User: The target is large ribosomal subunit protein uL23 from Listeria monocytogenes serovar 1/2a.

Target sequence: MDARDIIKRPVVTEESTSILDDKKYTFEVDTRATKTQVKYAVEEIFDVKVAKVNVMNYKGKLKRMGRYAGYTNKRRKAIVTVTADSKEIQFFEV

Starting antibody Fv, numbered sequentially along each chain: VH: QVQLVQSGAEVKKPGASVKVSCKGSGYTFTDYDLHWVRQAPGQRLEWIGEIMPEFRMAKYNQKFKGRVTLTVDISASTAYMELSSLRSEDTAVYYCARLYRIRRGRSYFDIWGQGTLVTVSS VL: DVVMTQSPLSLPVTPGEPASISCRSSQSLLDSDGNNRLNWYLQKPGQSPQLLIYGVSNRFSGVPDRFSGSGSGTDFTLKISRVEAEDVGVYYCMQYFQTPYTFGQGTKVEIK

This is the structural model for those sequences.
């Protein structure tokens, strides 16, 4: 699985922005991605060294539509901690 | 046909800023990273930085951090490089280049802009 | 920063003769997947750079087979088996192993 297939997009929220000073970056990742795949993908794309990866799965919200029920969009997020001597990744607003 | 078309030549005084544009056409602009490279007269090519529209991120050569800002206007398919606090040694031709990625560990600049001469003189 | 050193810096060549350009990096360019992250670019007089060879040895589309690349780790070579008039220009090796990406000094190939 290619690095750009593993890392979908940055997650930029008040919470994720508050931890940037700790060199922690939050990404939405492929739902099948392992911690190791995320580590190498981030290192390849952003040219940093990764110290730690924490992953979280989200089921979305339960919705009922008549007699059917199901969860909305499943997501997987990763919080990636880069090493102290890694170069800063600079976000911009588009 | 895929192409990158840059803004015209600029003459600036030391201490001023310059903003060079790079318009992409013939491809989906957000699918590719754009890099900026400059070449002073008689000197080697020098990498300035890259902008990754898909990830809303930029990376800079530390030599230029603090003086260079890379931005994009996605609706106009145009990237910009702004260099501030200009010095005479910033006189160069500035290129934008599209990064084509075959796979991990295999990528290259497949399309280059025509170059923009920025002259810094008093 | 990874320093890229080319040799020679000036290479006058008689048409039809071979040319060889050396590129040495200050550290290995070999990644964990076994790929050497090195490309060659040609800048013809008055033109933007153009891709010649990617990943050490792969010719870009439209590049004649008289161009070949080889090497691994820290030592890389570009060869032109028979130099033609349209081959004049400055040849640059470039590493993309780590940022800042860096180029060699350039090798100016010219007809003598």
């Amino acid at each position: 699985m290619d690095a750009r297939d593993i890392i979908k997009r940055p997650v930029v929220t008040e919470e994720s922005t508050s931890i940037l000073d700790d060199k922690k970056y939050t990404f939405e990742v492929d739902t099948r991605a392992t911690k190791t795949q995320v580590k190498y993908a981030v290192e390849e794309i952003f040219d940093v060294k990764v110290a730690k990866v924490n992953v979280m799965n989200y089921k979305g919200k339960l919705k009922r539509m008549g007699r059917y029920a199901g969860y909305t969009n499943k997501r997987r997020k990763a919080i990636v901690t880069v090493t102290a001597d890694s170069k800063e990744i600079q976000f911009f607003e588009v | 046909q895929v192409q990158l078309v840059q803004s015209g030549a600029e003459v600036k005084k030391p201490g001023a800023s310059v903003k060079v544009s790079c318009k992409g056409s013939g491809y989906t602009f957000t699918d590719y990273d754009l890099h900026w490279v400059r070449q002073a007269p008689g000197q080697r090519l020098e990498w300035i930085g890259e902008i990754m529209p898909e990830f809303r991120m930029a990376k800079y050569n530390q030599k230029f951090k603090g003086r260079v800002t890379l931005t994009v206007d996605i609706s106009a398919s145009t990237a910009y490089m702004e260099l501030s606090s200009l010095r005479s040694e910033d006189t160069a031709v500035y290129y934008c280049a599209r990064l084509y990625r075959i796979r991990r560990g295999r990528s290259y600049f497949d399309i280059w802009g025509q170059g923009t001469l920025v002259t810094v003189s008093s | 920063d990874v320093v890229m050193t080319q040799s020679p810096l000036s290479l006058p060549v008689t048409p039809g003769e071979p040319a060889s350009i050396s590129c040495r990096s200050s550290q290995s360019l070999l990644d964990s997947d076994g790929n050497n992250r090195l490309n060659w670019y040609l800048q013809k007089p008055g033109q933007s750079p153009q891709l010649l060879i990617y990943g050490v040895s792969n010719r870009f589309s439209g590049v004649p087979d008289r161009f070949s690349g080889s090497g691994s780790g820290t030592d890389f070579t570009l060869k032109i088996s028979r130099v033609e008039a349209e081959d004049v220009g400055v040849y640059y090796c470039m590493q993309y192993f780590q940022t800042p990406y860096t180029f060699g000094q350039g090798t100016k190939v010219e007809i003598k």

Expert: The structures and binding effects discussed here are model predictions, not experimental measurements.

User: What does heavy D33->T do?

Expert: Heavy D33 sits in CDR-H1, and its contacts are unknown because the starting antibody has no reliable placement on the target. The mutant probably ranks lower, so the parent sequence, the best design so far, stays. Placement is still uncertain with the neutral threonine, leaving no structural explanation.

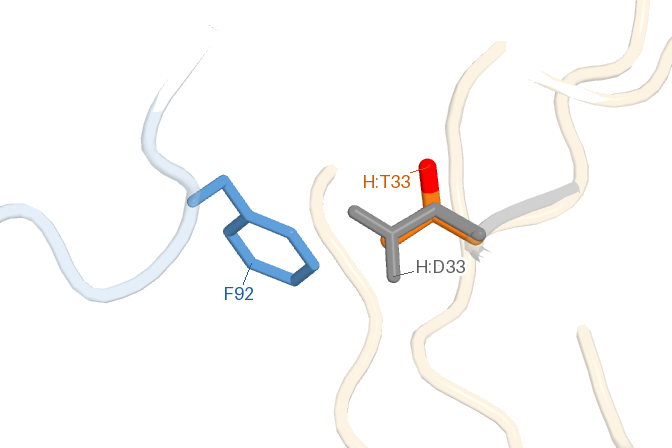
Heavy D33->T near target F92, with the old binder overlaid on the new pose; close-ups show old side chains gray, new ones orange and target residues blue. Throughout, dashed lines are the polar contacts of just the one model drawn; only those that persist from model to model count as bonds in the text.

User: And heavy I51->E?

Expert: This puts a charge in place of a hydrophobic CDR-H2 residue whose partners are unknown. The ranking is essentially unchanged, and the mutation is dropped. No dependable binding mode emerges.

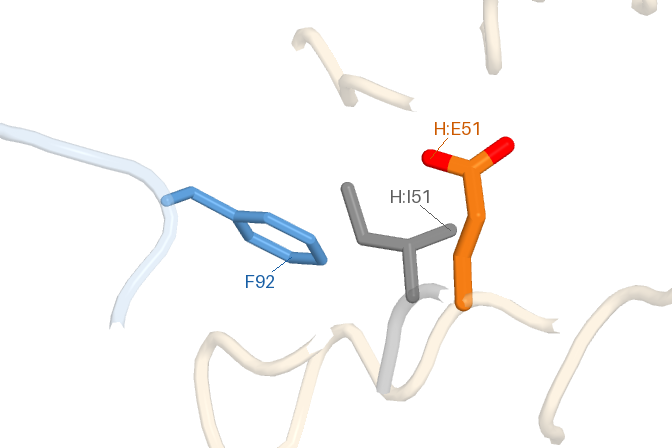
Heavy I51->E, shown with target F92.

User: What about light T99->S?

Expert: This removes a methyl group in CDR-L3, again with no known contacts. Predicted affinity stays about level, so threonine remains. The complex is too uncertain to say what serine touches.

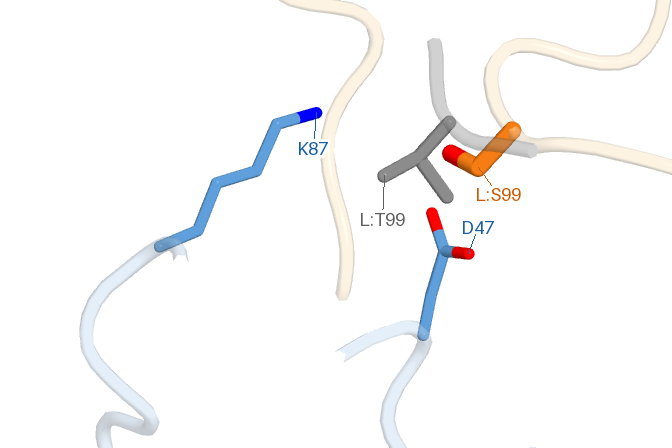
Light T99->S, shown with target D47 and K87.

User: What happens with heavy D33->T/R101->P/S107->P plus light T99->D?

Expert: These span CDR-H1, CDR-H3 and CDR-L3, where no contacts can be assigned. The result is a predicted loss, and none is kept. The antibody still lacks a clear placement. Two prolines might restrict CDR-H3 unfavorably, but the trial cannot single out a cause.

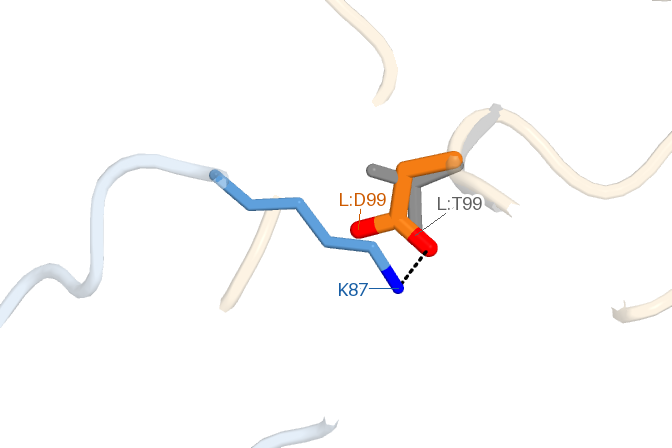
Light T99->D near target K87, with the old binder overlaid on the new pose.

User: How about heavy M57->I/R101->D/R103->K with light R37->N?

Expert: The old residues lie in CDR-H2, CDR-H3 and CDR-L1, with no established partners. This combination is predicted to bind worse and is discarded. It lowers the positive charge considerably, but without a trustworthy complex the loss cannot be traced to that or to any one mutation.

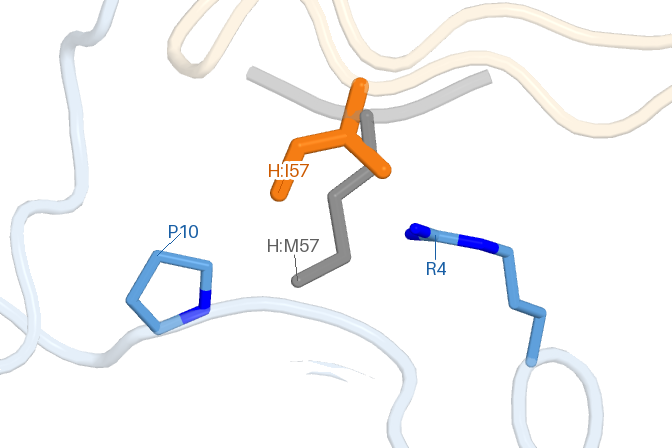
Heavy M57->I near target R4 and P10, with the old binder overlaid on the new pose.

User: What does heavy E54->Q do?

Expert: It turns a CDR-H2 acid, whose contacts are likewise unknown, into an amide of similar size. Predicted affinity increases sharply, and this becomes the parent sequence. The model now places the antibody well enough to read contacts: heavy Q54 hydrogen-bonds to the backbone of target R4 and I7, and also bonds to and rests against the R4 side chain. A likely reason is that glutamine can donate hydrogen bonds to backbone carbonyls, which charged glutamate cannot.

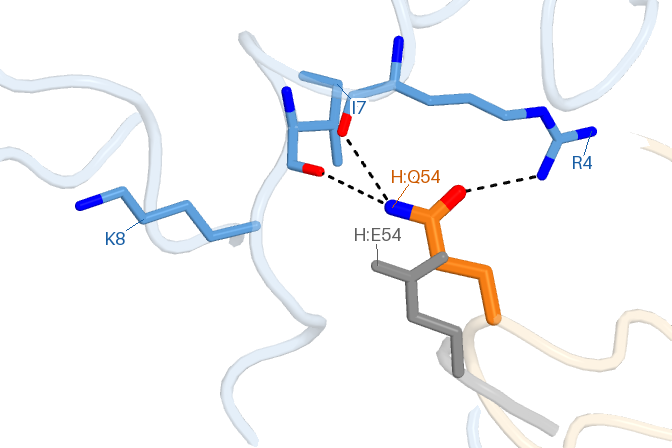
Heavy E54->Q, shown with target R4, I7 and K8.

User: And light R37->Y?

Expert: Light R37, in CDR-L1, forms a salt bridge with target D47 but lies near the positive target K87. The mutant ranks higher and is carried forward. Tyrosine only grazes those two residues. Elsewhere, the light Y96 backbone takes over from light Y101 in bonding to target K87, heavy F55 trades target I45 for K8, and heavy K59 leaves target Q90. Relief of charge repulsion may outweigh the lost salt bridge.

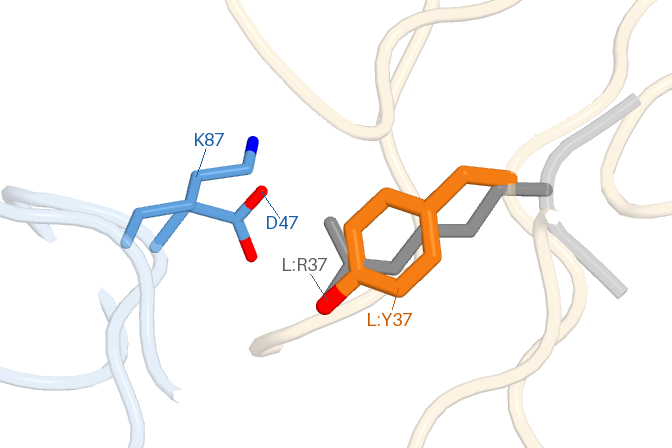
Light R37->Y, shown with target D47 and K87.

User: What comes of heavy D31->S/Y32->H/L99->D with light T99->L?

Expert: The backbone of heavy D31, in CDR-H1, hydrogen-bonds to target R4. Its neighbor Y32 and the residues at 99 in CDR-H3 and CDR-L3 make no lasting target contact. There is a large predicted loss, so the parent sequence stands. None of the new residues holds a contact, and the antibody shifts: heavy Q54 turns from the target R4 side chain toward K8, and heavy M52 leaves target F46. Altered loop support could be responsible, though no single mutation can be blamed.

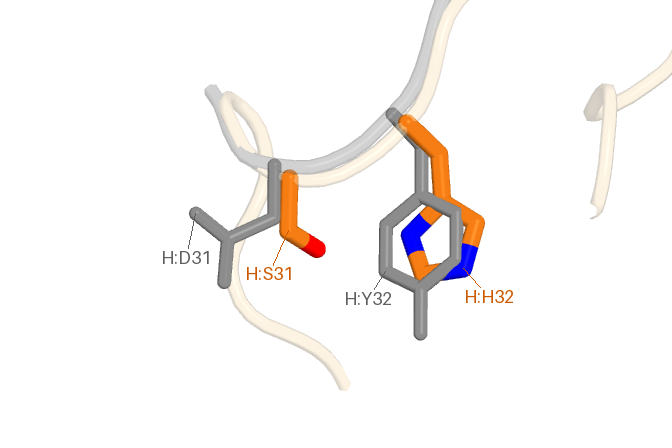
Heavy D31->S/Y32->H, with the old binder overlaid on the new pose and no target residue near enough to draw.

User: How does heavy R56->L fare?

Expert: Heavy R56, in CDR-H2, makes a backbone-to-backbone hydrogen bond with target V94. The design ranks about the same and is not adopted. Leucine keeps that bond and adds side-chain contact with V94, while heavy R104 loses touch with target E43. A bond made by the main chain probably explains why such different side chains are tolerated.

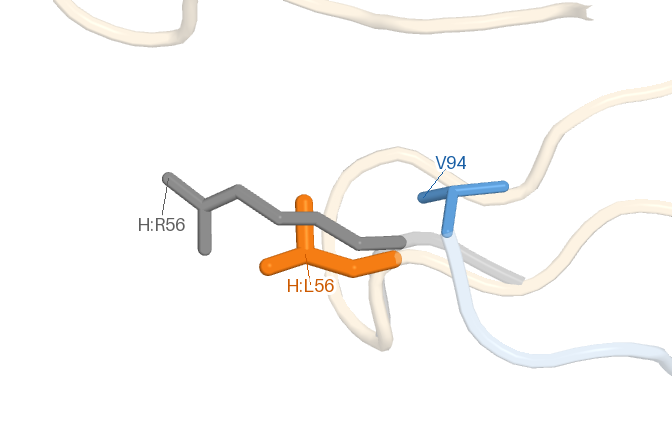
Heavy R56->L, shown with target V94.

User: And next door, heavy M57->V?

Expert: Heavy M57 lies against target P10, F91, F92 and E93. Predicted binding hardly changes, and methionine stays. Valine reaches only the two phenylalanines. Heavy Q54 loses its bond to target I7, while heavy R104 gains a salt bridge with target E43. Covering the aromatic rings may be enough here, or the surrounding changes may cancel out.

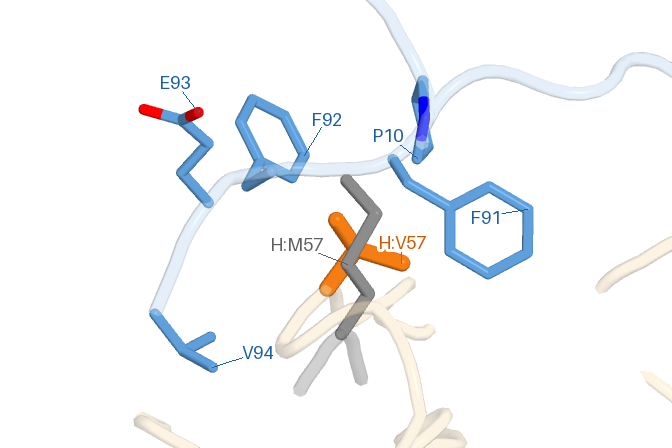
Heavy M57->V, shown with target P10, F91, F92, E93 and V94.

User: What about heavy D31->S/Y32->H/L99->D/R106->T?

Expert: Of these, only heavy D31 engages the target, through its backbone bond to R4; heavy R106, in CDR-H3, has no stable partner there. The set gives a predicted gain, and all four mutations enter the parent sequence. Heavy S31 just brushes target R4 and the others make no persistent contact, so the contacts do not explain the gain. The same first three mutations rank far worse alongside light T99->L, which suggests that the accompanying mutation matters, but heavy R106->T is not tested alone.

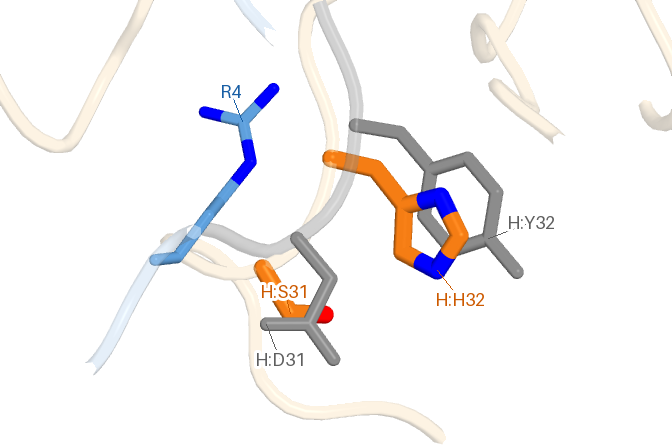
Heavy D31->S/Y32->H, shown with target R4.

User: What does heavy Q54->Y do?

Expert: Heavy Q54 bonds to the backbone of target R4 and I7 and engages the R4 side chain. The ranking holds roughly steady, so glutamine is retained. Tyrosine keeps a bond to the R4 backbone and lies against target R4 and K8. Both residues are neutral and can donate a hydrogen bond, which may be what sets them apart from glutamate.

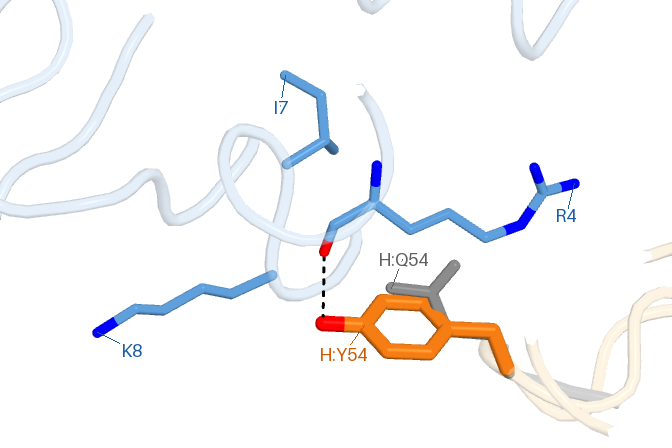
Heavy Q54->Y, shown with target R4, I7 and K8.

User: How about light S32->E?

Expert: This CDR-L1 serine hydrogen-bonds to target K49. Predicted affinity is about the same, and the parent sequence is unchanged. Glutamate touches K49 without forming a salt bridge, and the heavy A58 backbone switches from target F92 to E93. The added charge apparently offers no advantage over the small hydroxyl.

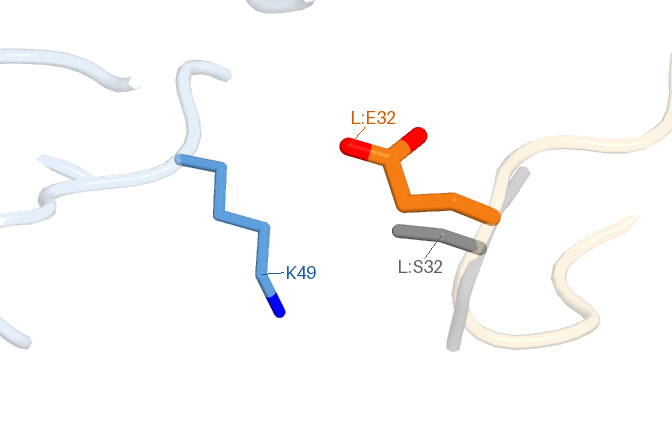
Light S32->E, shown with target K49.

User: And light Y96->D?

Expert: Light Y96, in CDR-L3, has only a glancing contact with target K87. The mutant ranks worse and is set aside. Aspartate is similarly marginal, but heavy M52 and K59 lose target F91, and heavy A58 loses its backbone bond to target F92, despite new contacts at V94. The tyrosine ring may support the neighboring heavy-chain loops, which would make the effect indirect.

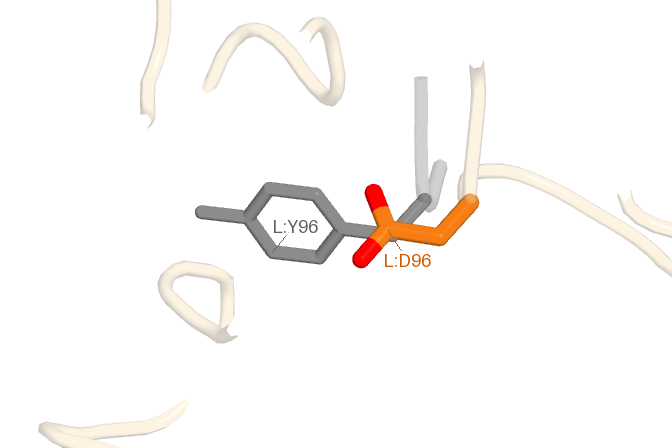
Light Y96->D, with no target residue near enough to draw.

User: What happens with heavy R104->W?

Expert: Heavy R104, in CDR-H3, lies along target E43, D47, V48 and K49, close to the positive charge of K49. Predicted affinity decreases steeply, so arginine stays. Tryptophan touches the same residues, but heavy M52 and K59 lose target F91, and heavy Y60 loses target F92. A flexible cation probably suits the two acids despite the nearby lysine, whereas a rigid, bulky ring may disturb the wider fit.

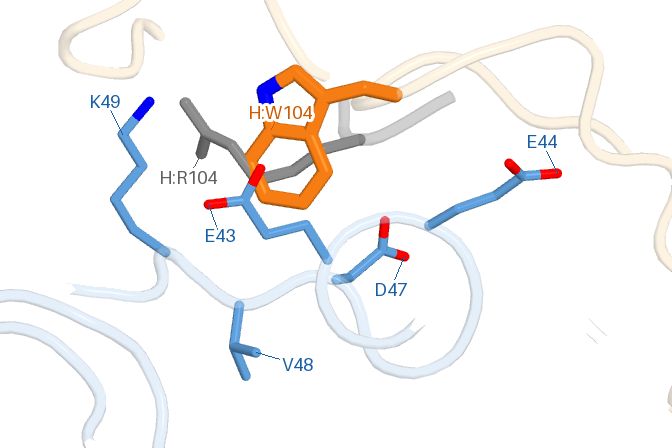
Heavy R104->W, shown with target E43, E44, D47, V48 and K49.

User: Which design ranks best overall?

Expert: The one carrying heavy D31->S/Y32->H/E54->Q/L99->D/R106->T and light R37->Y. It is predicted to bind far better than the start, with moderate confidence in the modelled interface.

Final sequence: VH: QVQLVQSGAEVKKPGASVKVSCKGSGYTFTSHDLHWVRQAPGQRLEWIGEIMPQFRMAKYNQKFKGRVTLTVDISASTAYMELSSLRSEDTAVYYCARDYRIRRGTSYFDIWGQGTLVTVSS VL: DVVMTQSPLSLPVTPGEPASISCRSSQSLLDSDGNNYLNWYLQKPGQSPQLLIYGVSNRFSGVPDRFSGSGSGTDFTLKISRVEAEDVGVYYCMQYFQTPYTFGQGTKVEIK

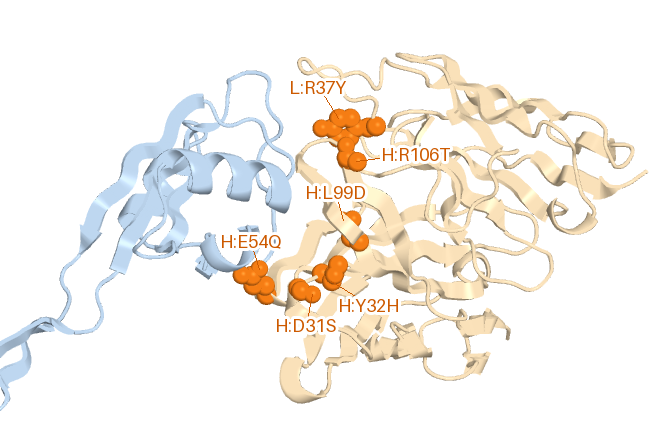
The final complex, with the target pale blue, the binder pale orange and side chains that differ from the start as orange spheres.

User: What does this target want from a binder?

Expert: Around target R4 and I7, the predictions favor a neutral hydrogen-bond donor at heavy 54, either glutamine or tyrosine, with heavy D33 supplying a salt bridge to R4.

Hydrophobic CDR-H2 residues, heavy M52, F55 and M57, together cover target I7, P10, F46 and F91, and valine is tolerated at heavy 57. The backbones of heavy 56 and 58 pair with target V94 and F92, while heavy framework residues Y60 and K65 rest against F92.

Across target E43 to K49, the predictions favor arginine at heavy 104, while light S32 and D33 offer a hydroxyl and an acid to target K49. Tyrosine is preferred at light 37, where it hydrogen-bonds to target D47 in the final model.

They argue against glutamate at heavy 54, arginine at light 37, tryptophan at heavy 104 and aspartate at light 96. Loop residues with little or no target contact also deserve care, since changing them can move predicted affinity in either direction.